Scientist: A loop tyrosine juts from this site on our target, the bacterial Tol-pal system-associated acyl-CoA thioesterase.

The target sequence is MSLDPFEWPLRIYFEDTDAAGIVYHARYLHYMERARTEWLRAKGMDVQELARDKRIVFTVRSVCVDYLRPARLSDTVYASVVVRRVGGASIDLSQVIRRDHETLCDGTVRLACVDVDSMRPRGIPKVLASAIRHDTKK

The starting minibinder is SLFFSFLKNFYVYVFTLIGKKKRPNKFLVYAFESFKTLKEAKEFLEKAKKEYPEAKNAILFDMKKKIPYVLAGGKEYKTKKQEEVLEIIKKSN

In silico complex, binder last:
């Protein structure tokens, strides 16, 4: 059982930054999305396989992002995924982009489980819900 | 280049600011998506504006040219300084 949240390491390259070396706001959203993708993959829930085999996709229902301090060129940052709640058809996540022990960006994310064919809300399969809830129990 | 990547070059997100006091601003993002072409990105933006009329702001970001096109207060702005993006949005809301 891990005492730390899932984290995905990222390096800030020139392409991520403006001329002053400040990371673009859009990049934080991509870092968080990549972390969620890798978090699911680490749990055996590859997004393409879920769509093909389970006929579901997790869509972002809402995102609230607080940009606290800038990430800069040459930083190494970590994008976290913490499960806050697993509902019937939704997952609430907290995500942080940090540098060392400093929080740079804080996100609150709600995912909705939807049927790929109808794009309507659908219950999270029990096996997947159990796997996600097991990750949140300490 | 003759060696094209299928890399997505355009990002669009539609949002509004919340938390308007002197603390850092929070973005409530209604839709966020990436595209290979500018045409697709513009089409998504127009659809998102209709679907989420409460979204006061949008950014269409050209990753290859590193240009954020900021849409706020019914106007379009360009800037290469990330610090100016937030200022533009705050002044337009």

How does the binder meet that tyrosine?

Colleague: That is target Tyr24, and binder Phe61, Lys66, Pro68 and Gln82 gather around it. The binder's second strand also pairs with the target backbone at Val63 and Val65. These structures, like every gain, loss or tie we discuss, are computed estimates rather than measurements.

Scientist: Call the best design so far the template. Its second-strand Leu28 grazes target Val63. Is the p.Leu28Ile variant predicted to be the better binder?

Colleague: No, it is predicted to be worse. The variant cannot be placed reliably, so the cause is unclear.

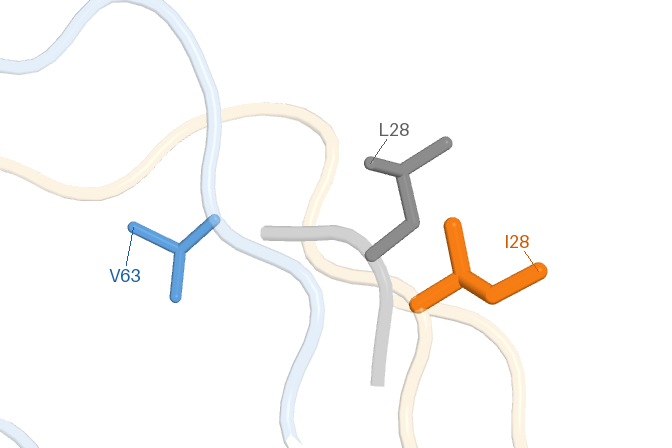
Binder p.Leu28Ile is shown by target Val63, with the old side chain gray, the new one orange and the target blue. In every panel, a dashed line is a polar contact in that particular model; the description keeps to bonds found in a majority of the models.

Scientist: Neighboring Phe27 hydrogen-bonds to target Val65, backbone to backbone, and rests on target Tyr67. Does p.Phe27Met show enhanced predicted affinity?

Colleague: No, comparable. Methionine keeps both contacts and adds target His25, suggesting that a flexible hydrophobic chain can replace the ring.

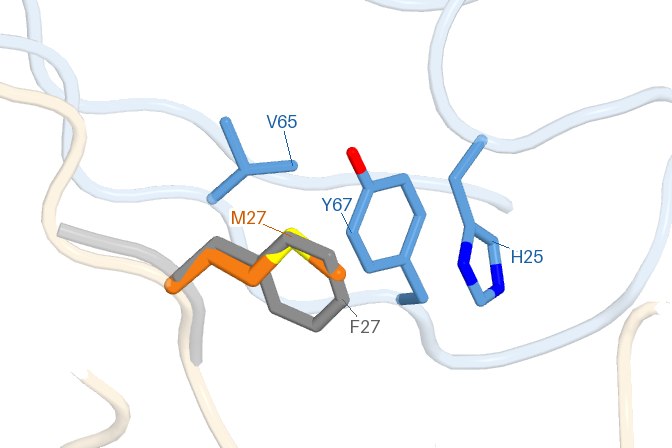
Binder p.Phe27Met is shown with target His25, Val65 and Tyr67.

Scientist: Phe32, further along that strand, lies against target Leu29 and His30. Could you check whether p.Phe32Tyr gives the target a stronger partner?

Colleague: The prediction is an equivalent one. Tyrosine only brushes target Leu29 and Glu33, so looser packing seems tolerated here.

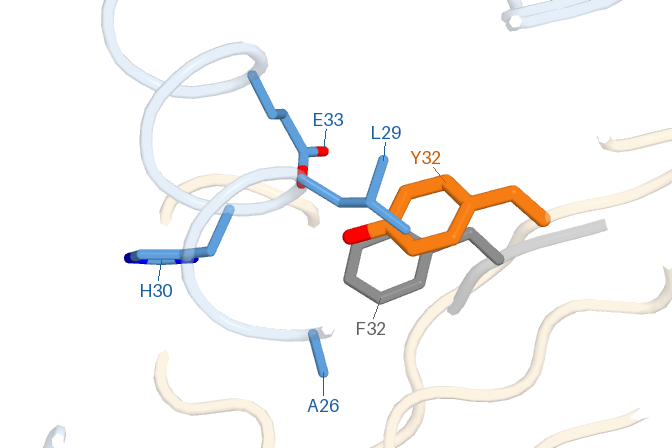
Binder p.Phe32Tyr is shown with target Leu29, His30 and Glu33.

Scientist: Binder loop residue Met63 contacts target Arg27. True or false: p.Met63Phe would favor binding.

Colleague: True, by a large predicted margin, and it enters the template. The ring spans target Arg27 and His30, perhaps covering that helix better. Binder Arg23 also gains contact with target Asp66 and Leu68.

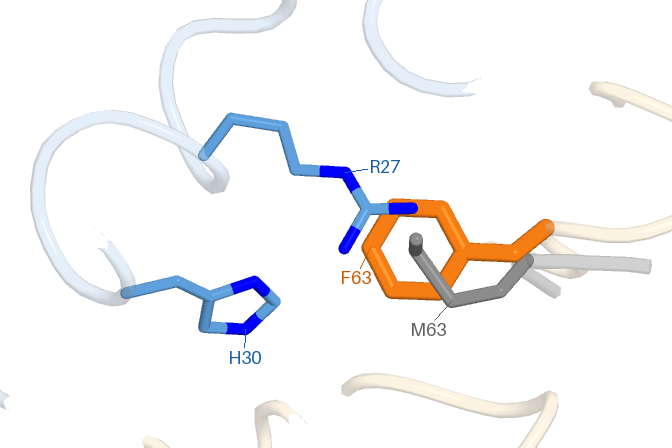
Binder p.Met63Phe is shown with target Arg27 and His30.

Scientist: Binder loop residue Lys81 skims target Asp18. Characterize the binding outcome of p.Lys81Ser.

Colleague: Predicted binding is essentially unchanged. Serine skims the same aspartate, so the positive charge probably contributes little.

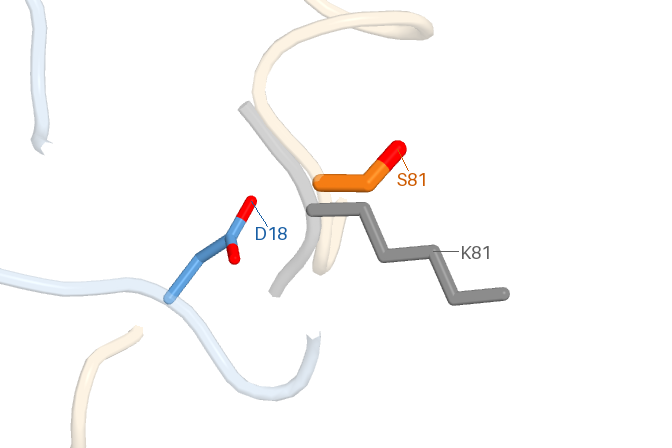
Binder p.Lys81Ser is shown with target Asp18.

Scientist: Gln82, in the binder's second helix, hydrogen-bonds to target Asp18 and His25 and touches Tyr24. Should I prioritize p.Phe27Asn + p.Lys81Glu + p.Gln82Lys, which also replaces the ring on target Tyr67 and the lysine near Asp18?

Colleague: No, predicted binding falls sharply, and no dependable pose emerges. Lost packing, lost hydrogen bonds or repulsion from target Asp18 could each contribute.

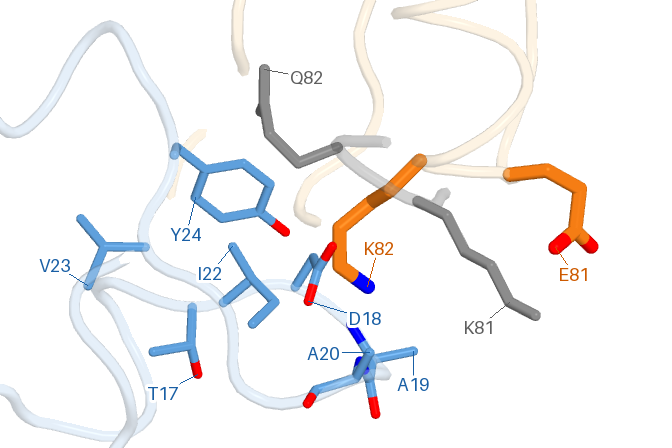
Binder p.Lys81Glu + p.Gln82Lys is overlaid on the template's pose by target Asp18, Ile22 and Tyr24.

Scientist: The binder's second-strand Lys26 lies along target Cys64 and Asp66. Is p.Lys26Pro predicted to bind better?

Colleague: No, far worse, with no trustworthy placement. Proline lacks an amide hydrogen and restricts the backbone, so it may distort the pairing strand.

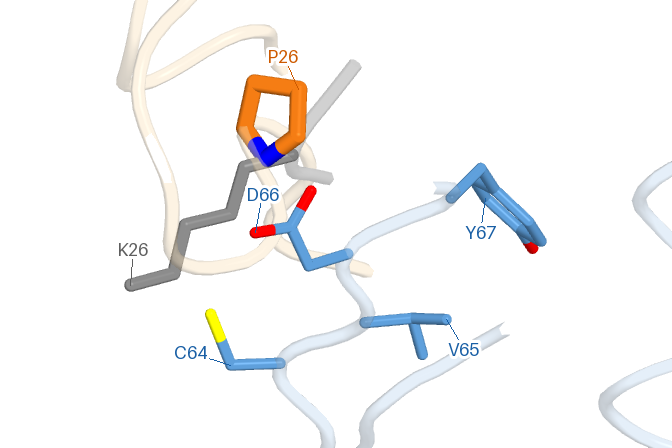
Binder p.Lys26Pro is overlaid on the template's pose by target Cys64 through Tyr67.

Scientist: Binder loop residue Phe3 has no consistent target contact. Does p.Phe3Leu enhance affinity?

Colleague: No, computed affinity is comparable. Leucine grazes target Glu33, Thr37 and Arg41, apparently too lightly to matter.

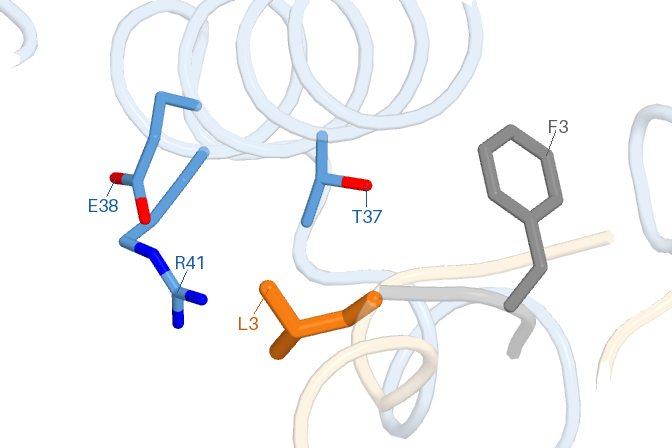
Binder p.Phe3Leu is shown by target Thr37, Glu38 and Arg41, with the old binder overlaid on the new pose.

Scientist: With Phe63 in the template, binder Leu28 still grazes target Val63. Could you check whether p.Leu28Ile makes a stronger partner in this background?

Colleague: It makes a weaker one, by prediction. Isoleucine brushes target Val63 and Cys64, while binder Arg23 loses target Asp66 and Leu68. Given both results, branching beside the backbone may suit this position poorly.

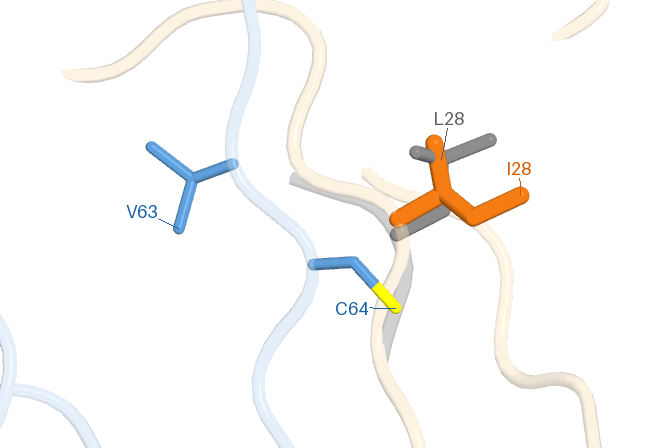
Binder p.Leu28Ile is shown with target Val63 and Cys64.

Scientist: Binder Ser1 has no lasting contact, Phe63 covers target Arg27 and His30, and binder Glu83, in the second helix, skims target Asp18. True or false: p.Ser1Met + p.Phe63Tyr + p.Glu83Leu would favor binding.

Colleague: False; it is expected to disfavor binding strongly, and the pose is uncertain. The added hydroxyl might fit badly against the target helix, but no substitution is isolated.

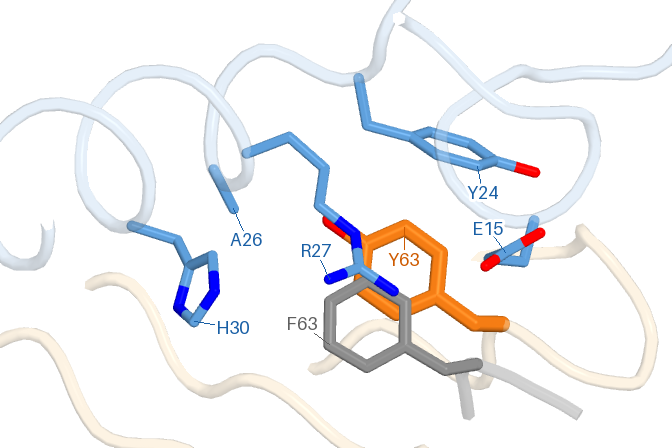
Binder p.Phe63Tyr is shown with target Tyr24, Arg27 and His30.

Scientist: Leu86, in the binder's second helix, leans on target His25. How would you characterize p.Leu86Phe?

Colleague: Modelled binding is about the same. The ring keeps that contact and reaches target Tyr67, so extra contact need not bring a benefit.

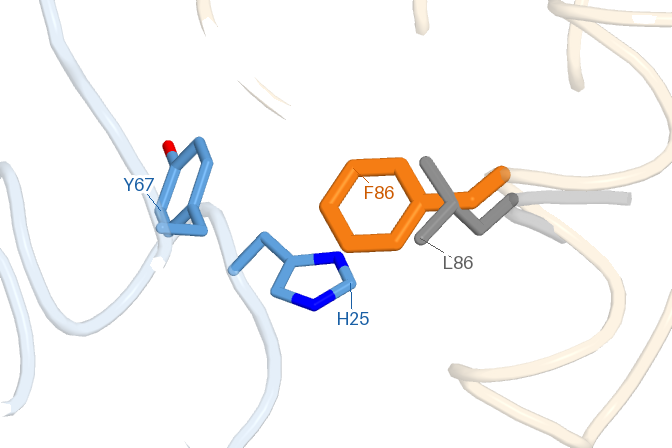
Binder p.Leu86Phe is shown with target His25 and Tyr67.

Scientist: In the binder's loops, Ile18 grazes target Cys64 and Lys8 makes no regular contact; nor does Lys47 in its first helix. Should I prioritize p.Lys8Pro + p.Ile18Asn + p.Lys47Glu?

Colleague: No, predicted binding falls. Pro8 meets target His30, while binder Asn18 and Glu47 have no stable target partner. These contacts don't explain the decline.

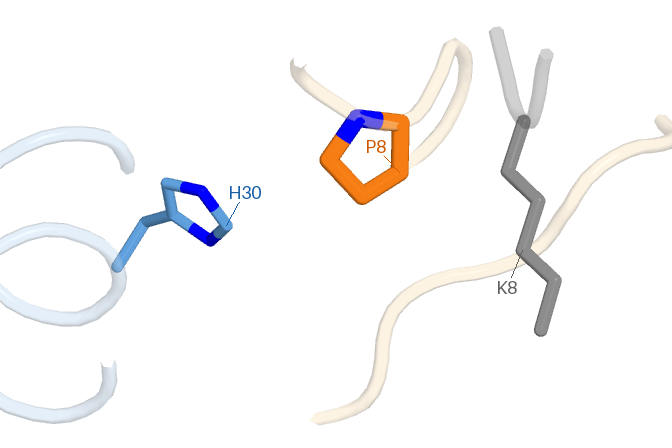
Binder p.Lys8Pro is shown with target His30.

Scientist: Binder loop residue Phe4 has no persistent contact. First-strand Tyr13 and second-strand Val29 both touch target Leu29, and hydrogen-bond to target Tyr67 and Val63, respectively. Is p.Phe4Thr + p.Tyr13Ile + p.Val29Ile predicted to be the better binder?

Colleague: Yes, far better, and it becomes the template. Ile13 nestles against target Ala26 and Leu29. Binder Ile29 keeps its contacts and adds packing against target Val63, while binder Thr4 stays unengaged. Binder Phe61 and Phe63 also reach target Ala26. A closer hydrophobic fit may outweigh the lost hydrogen bonds to target Tyr67, though the credit belongs to the set.

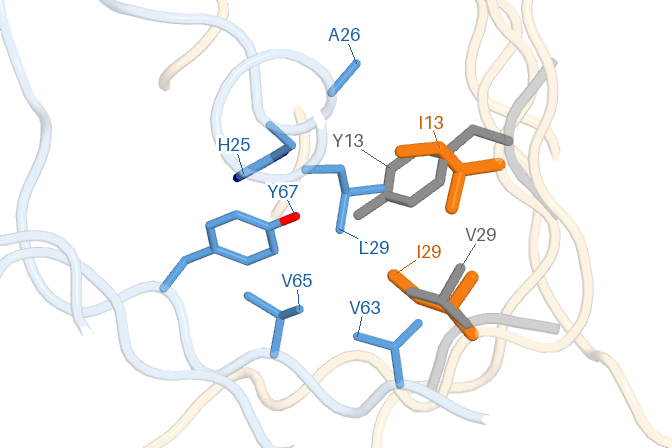
Binder p.Tyr13Ile + p.Val29Ile is shown with target Ala26, Leu29, Val63 and Tyr67.

Scientist: Binder Ile29 now sits against target Leu29 and Val63. Does reverting it alone, p.Ile29Val, enhance affinity?

Colleague: No, predicted affinity is comparable, and Ile29 stays. Valine retains the packing and backbone bond with target Val63. The preceding gain therefore probably owes more to the other substitutions, plausibly Ile13, which touches the target.

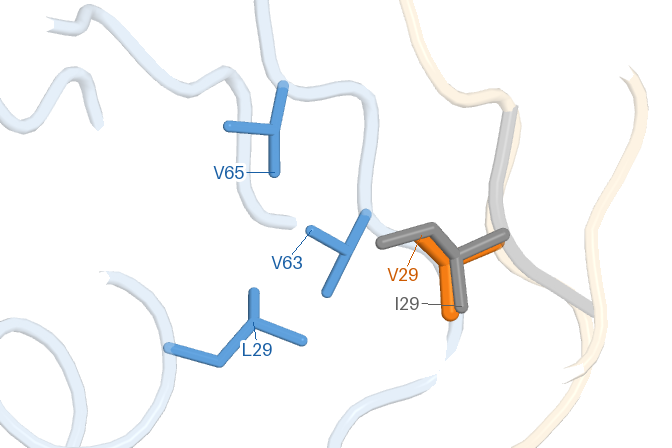
Binder p.Ile29Val is shown with target Leu29, Val63 and Val65.

Scientist: Pro68, in the binder's fourth strand, now just brushes target Tyr24. Could you check whether p.Pro68Gln gives a stronger partner?

Colleague: Yes, a stronger one is predicted, and it joins the template. Glutamine lies against target Tyr24, and binder Asn25 gains a backbone bond with target Tyr67, although binder Lys66 loses its bond to Tyr24. Removing proline may relax the strand while giving more reach toward the ring.

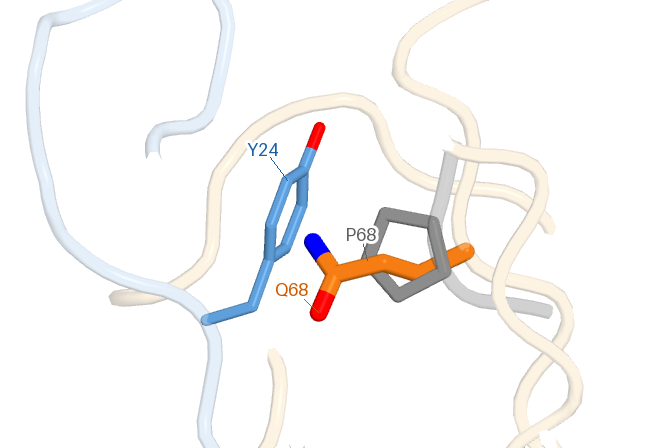
Binder p.Pro68Gln is shown with target Tyr24.

Scientist: Binder loop residue Arg23 touches target Leu68 and forms a salt bridge with target Asp66. True or false: p.Arg23Lys would favor binding.

Colleague: False; predicted binding is about unaffected. Lysine loses those contacts and binder Asn25 releases target Tyr67, so this edge seems dispensable.

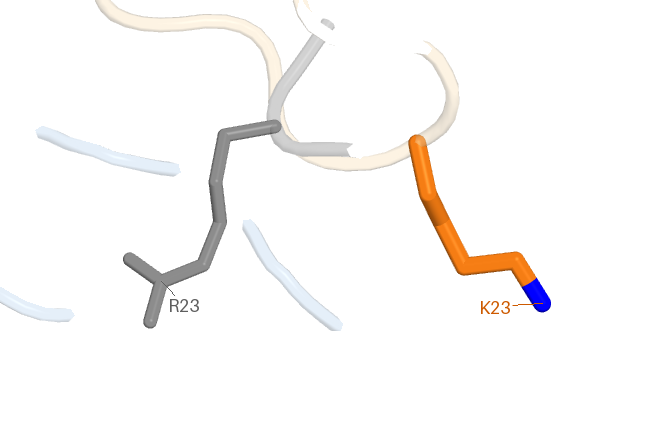
Binder p.Arg23Lys is shown with the old binder overlaid on the new pose.

Scientist: Binder Phe63 currently covers target Tyr24, Ala26 and Arg27. Characterize the outcome of p.Phe63Met.

Colleague: Computed binding is roughly unchanged, and Phe63 stays. Methionine keeps target Tyr24 and Arg27, and binder Tyr11 gains a hydrogen bond to that arginine. The ring's earlier advantage apparently depends on the surrounding residues.

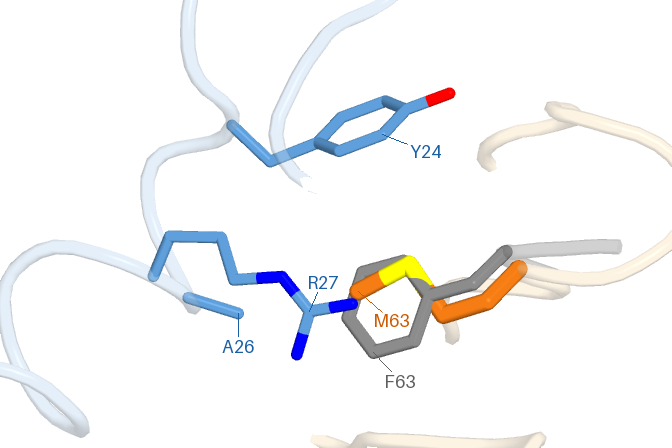
Binder p.Phe63Met is shown with target Tyr24, Ala26 and Arg27.

Scientist: Binder loop residue Asn25 pairs with target Tyr67, while binder Ile29 and Phe63 meet the target's strand and helix. Should I prioritize p.Asn25Leu + p.Ile29Val + p.Phe63Glu?

Colleague: No, expected binding falls. Leu25 disengages, while Val29 keeps target Val63. Binder Glu63 forms a salt bridge with target Arg27 but approaches target Glu15. Valine alone is tolerated in an earlier template, so charge repulsion or the lost loop contacts seem likelier causes.

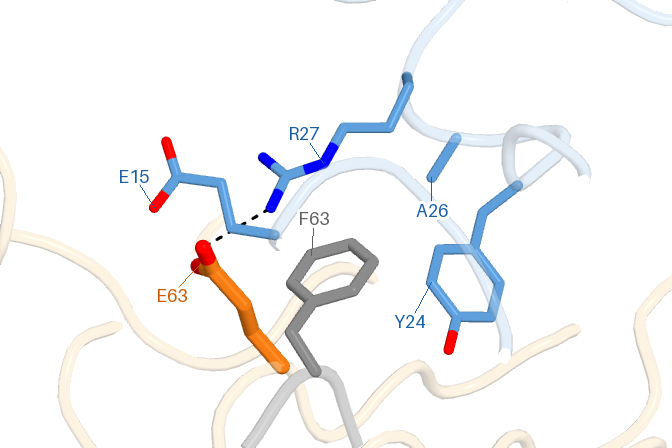
Binder p.Phe63Glu is shown with target Glu15, Tyr24, Ala26 and Arg27.

Scientist: Which variant ranks best overall?

Colleague: The one carrying p.Phe4Thr + p.Tyr13Ile + p.Val29Ile + p.Met63Phe + p.Pro68Gln. It is predicted to bind far better than the start, with a confidently modelled interface.

Its sequence is SLFTSFLKNFYVIVFTLIGKKKRPNKFLIYAFESFKTLKEAKEFLEKAKKEYPEAKNAILFDFKKKIQYVLAGGKEYKTKKQEEVLEIIKKSN

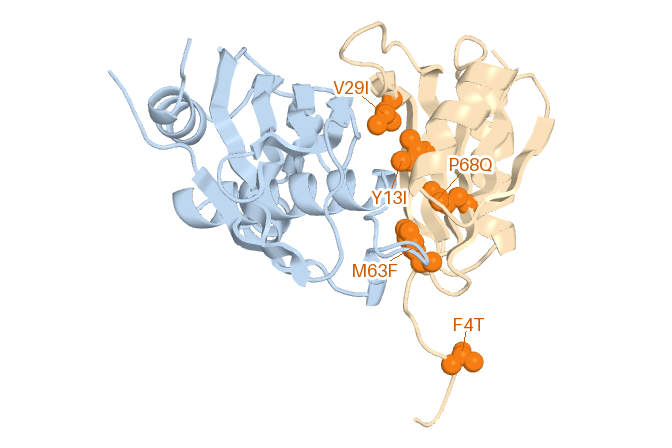
The whole complex shows the target in pale blue and the binder in pale orange, with side chains that differ from the start as orange spheres.

Scientist: So what does this target want from a binder?

Colleague: The predictions favor a strand whose positions 27 and 29 pair with the backbone of target Val65 and Val63. Hydrophobic side chains suit it: phenylalanine or methionine at 27, isoleucine or valine at 29.

Against the target helix around Ala26 and Leu29, they favor nonpolar cover, probably isoleucine at binder position 13, with phenylalanine at 63, where methionine serves equally in the best template. Around target Tyr24, they prefer glutamine to proline at binder position 68, and the model retains binder Phe61 and Gln82, with Lys66 hydrogen-bonding to the target backbone nearby.

They disfavor proline at binder position 26 and isoleucine at 28. Asparagine at 27, lysine at 82 and tyrosine or glutamate at 63 also deserve caution, though that evidence comes only from combined substitutions.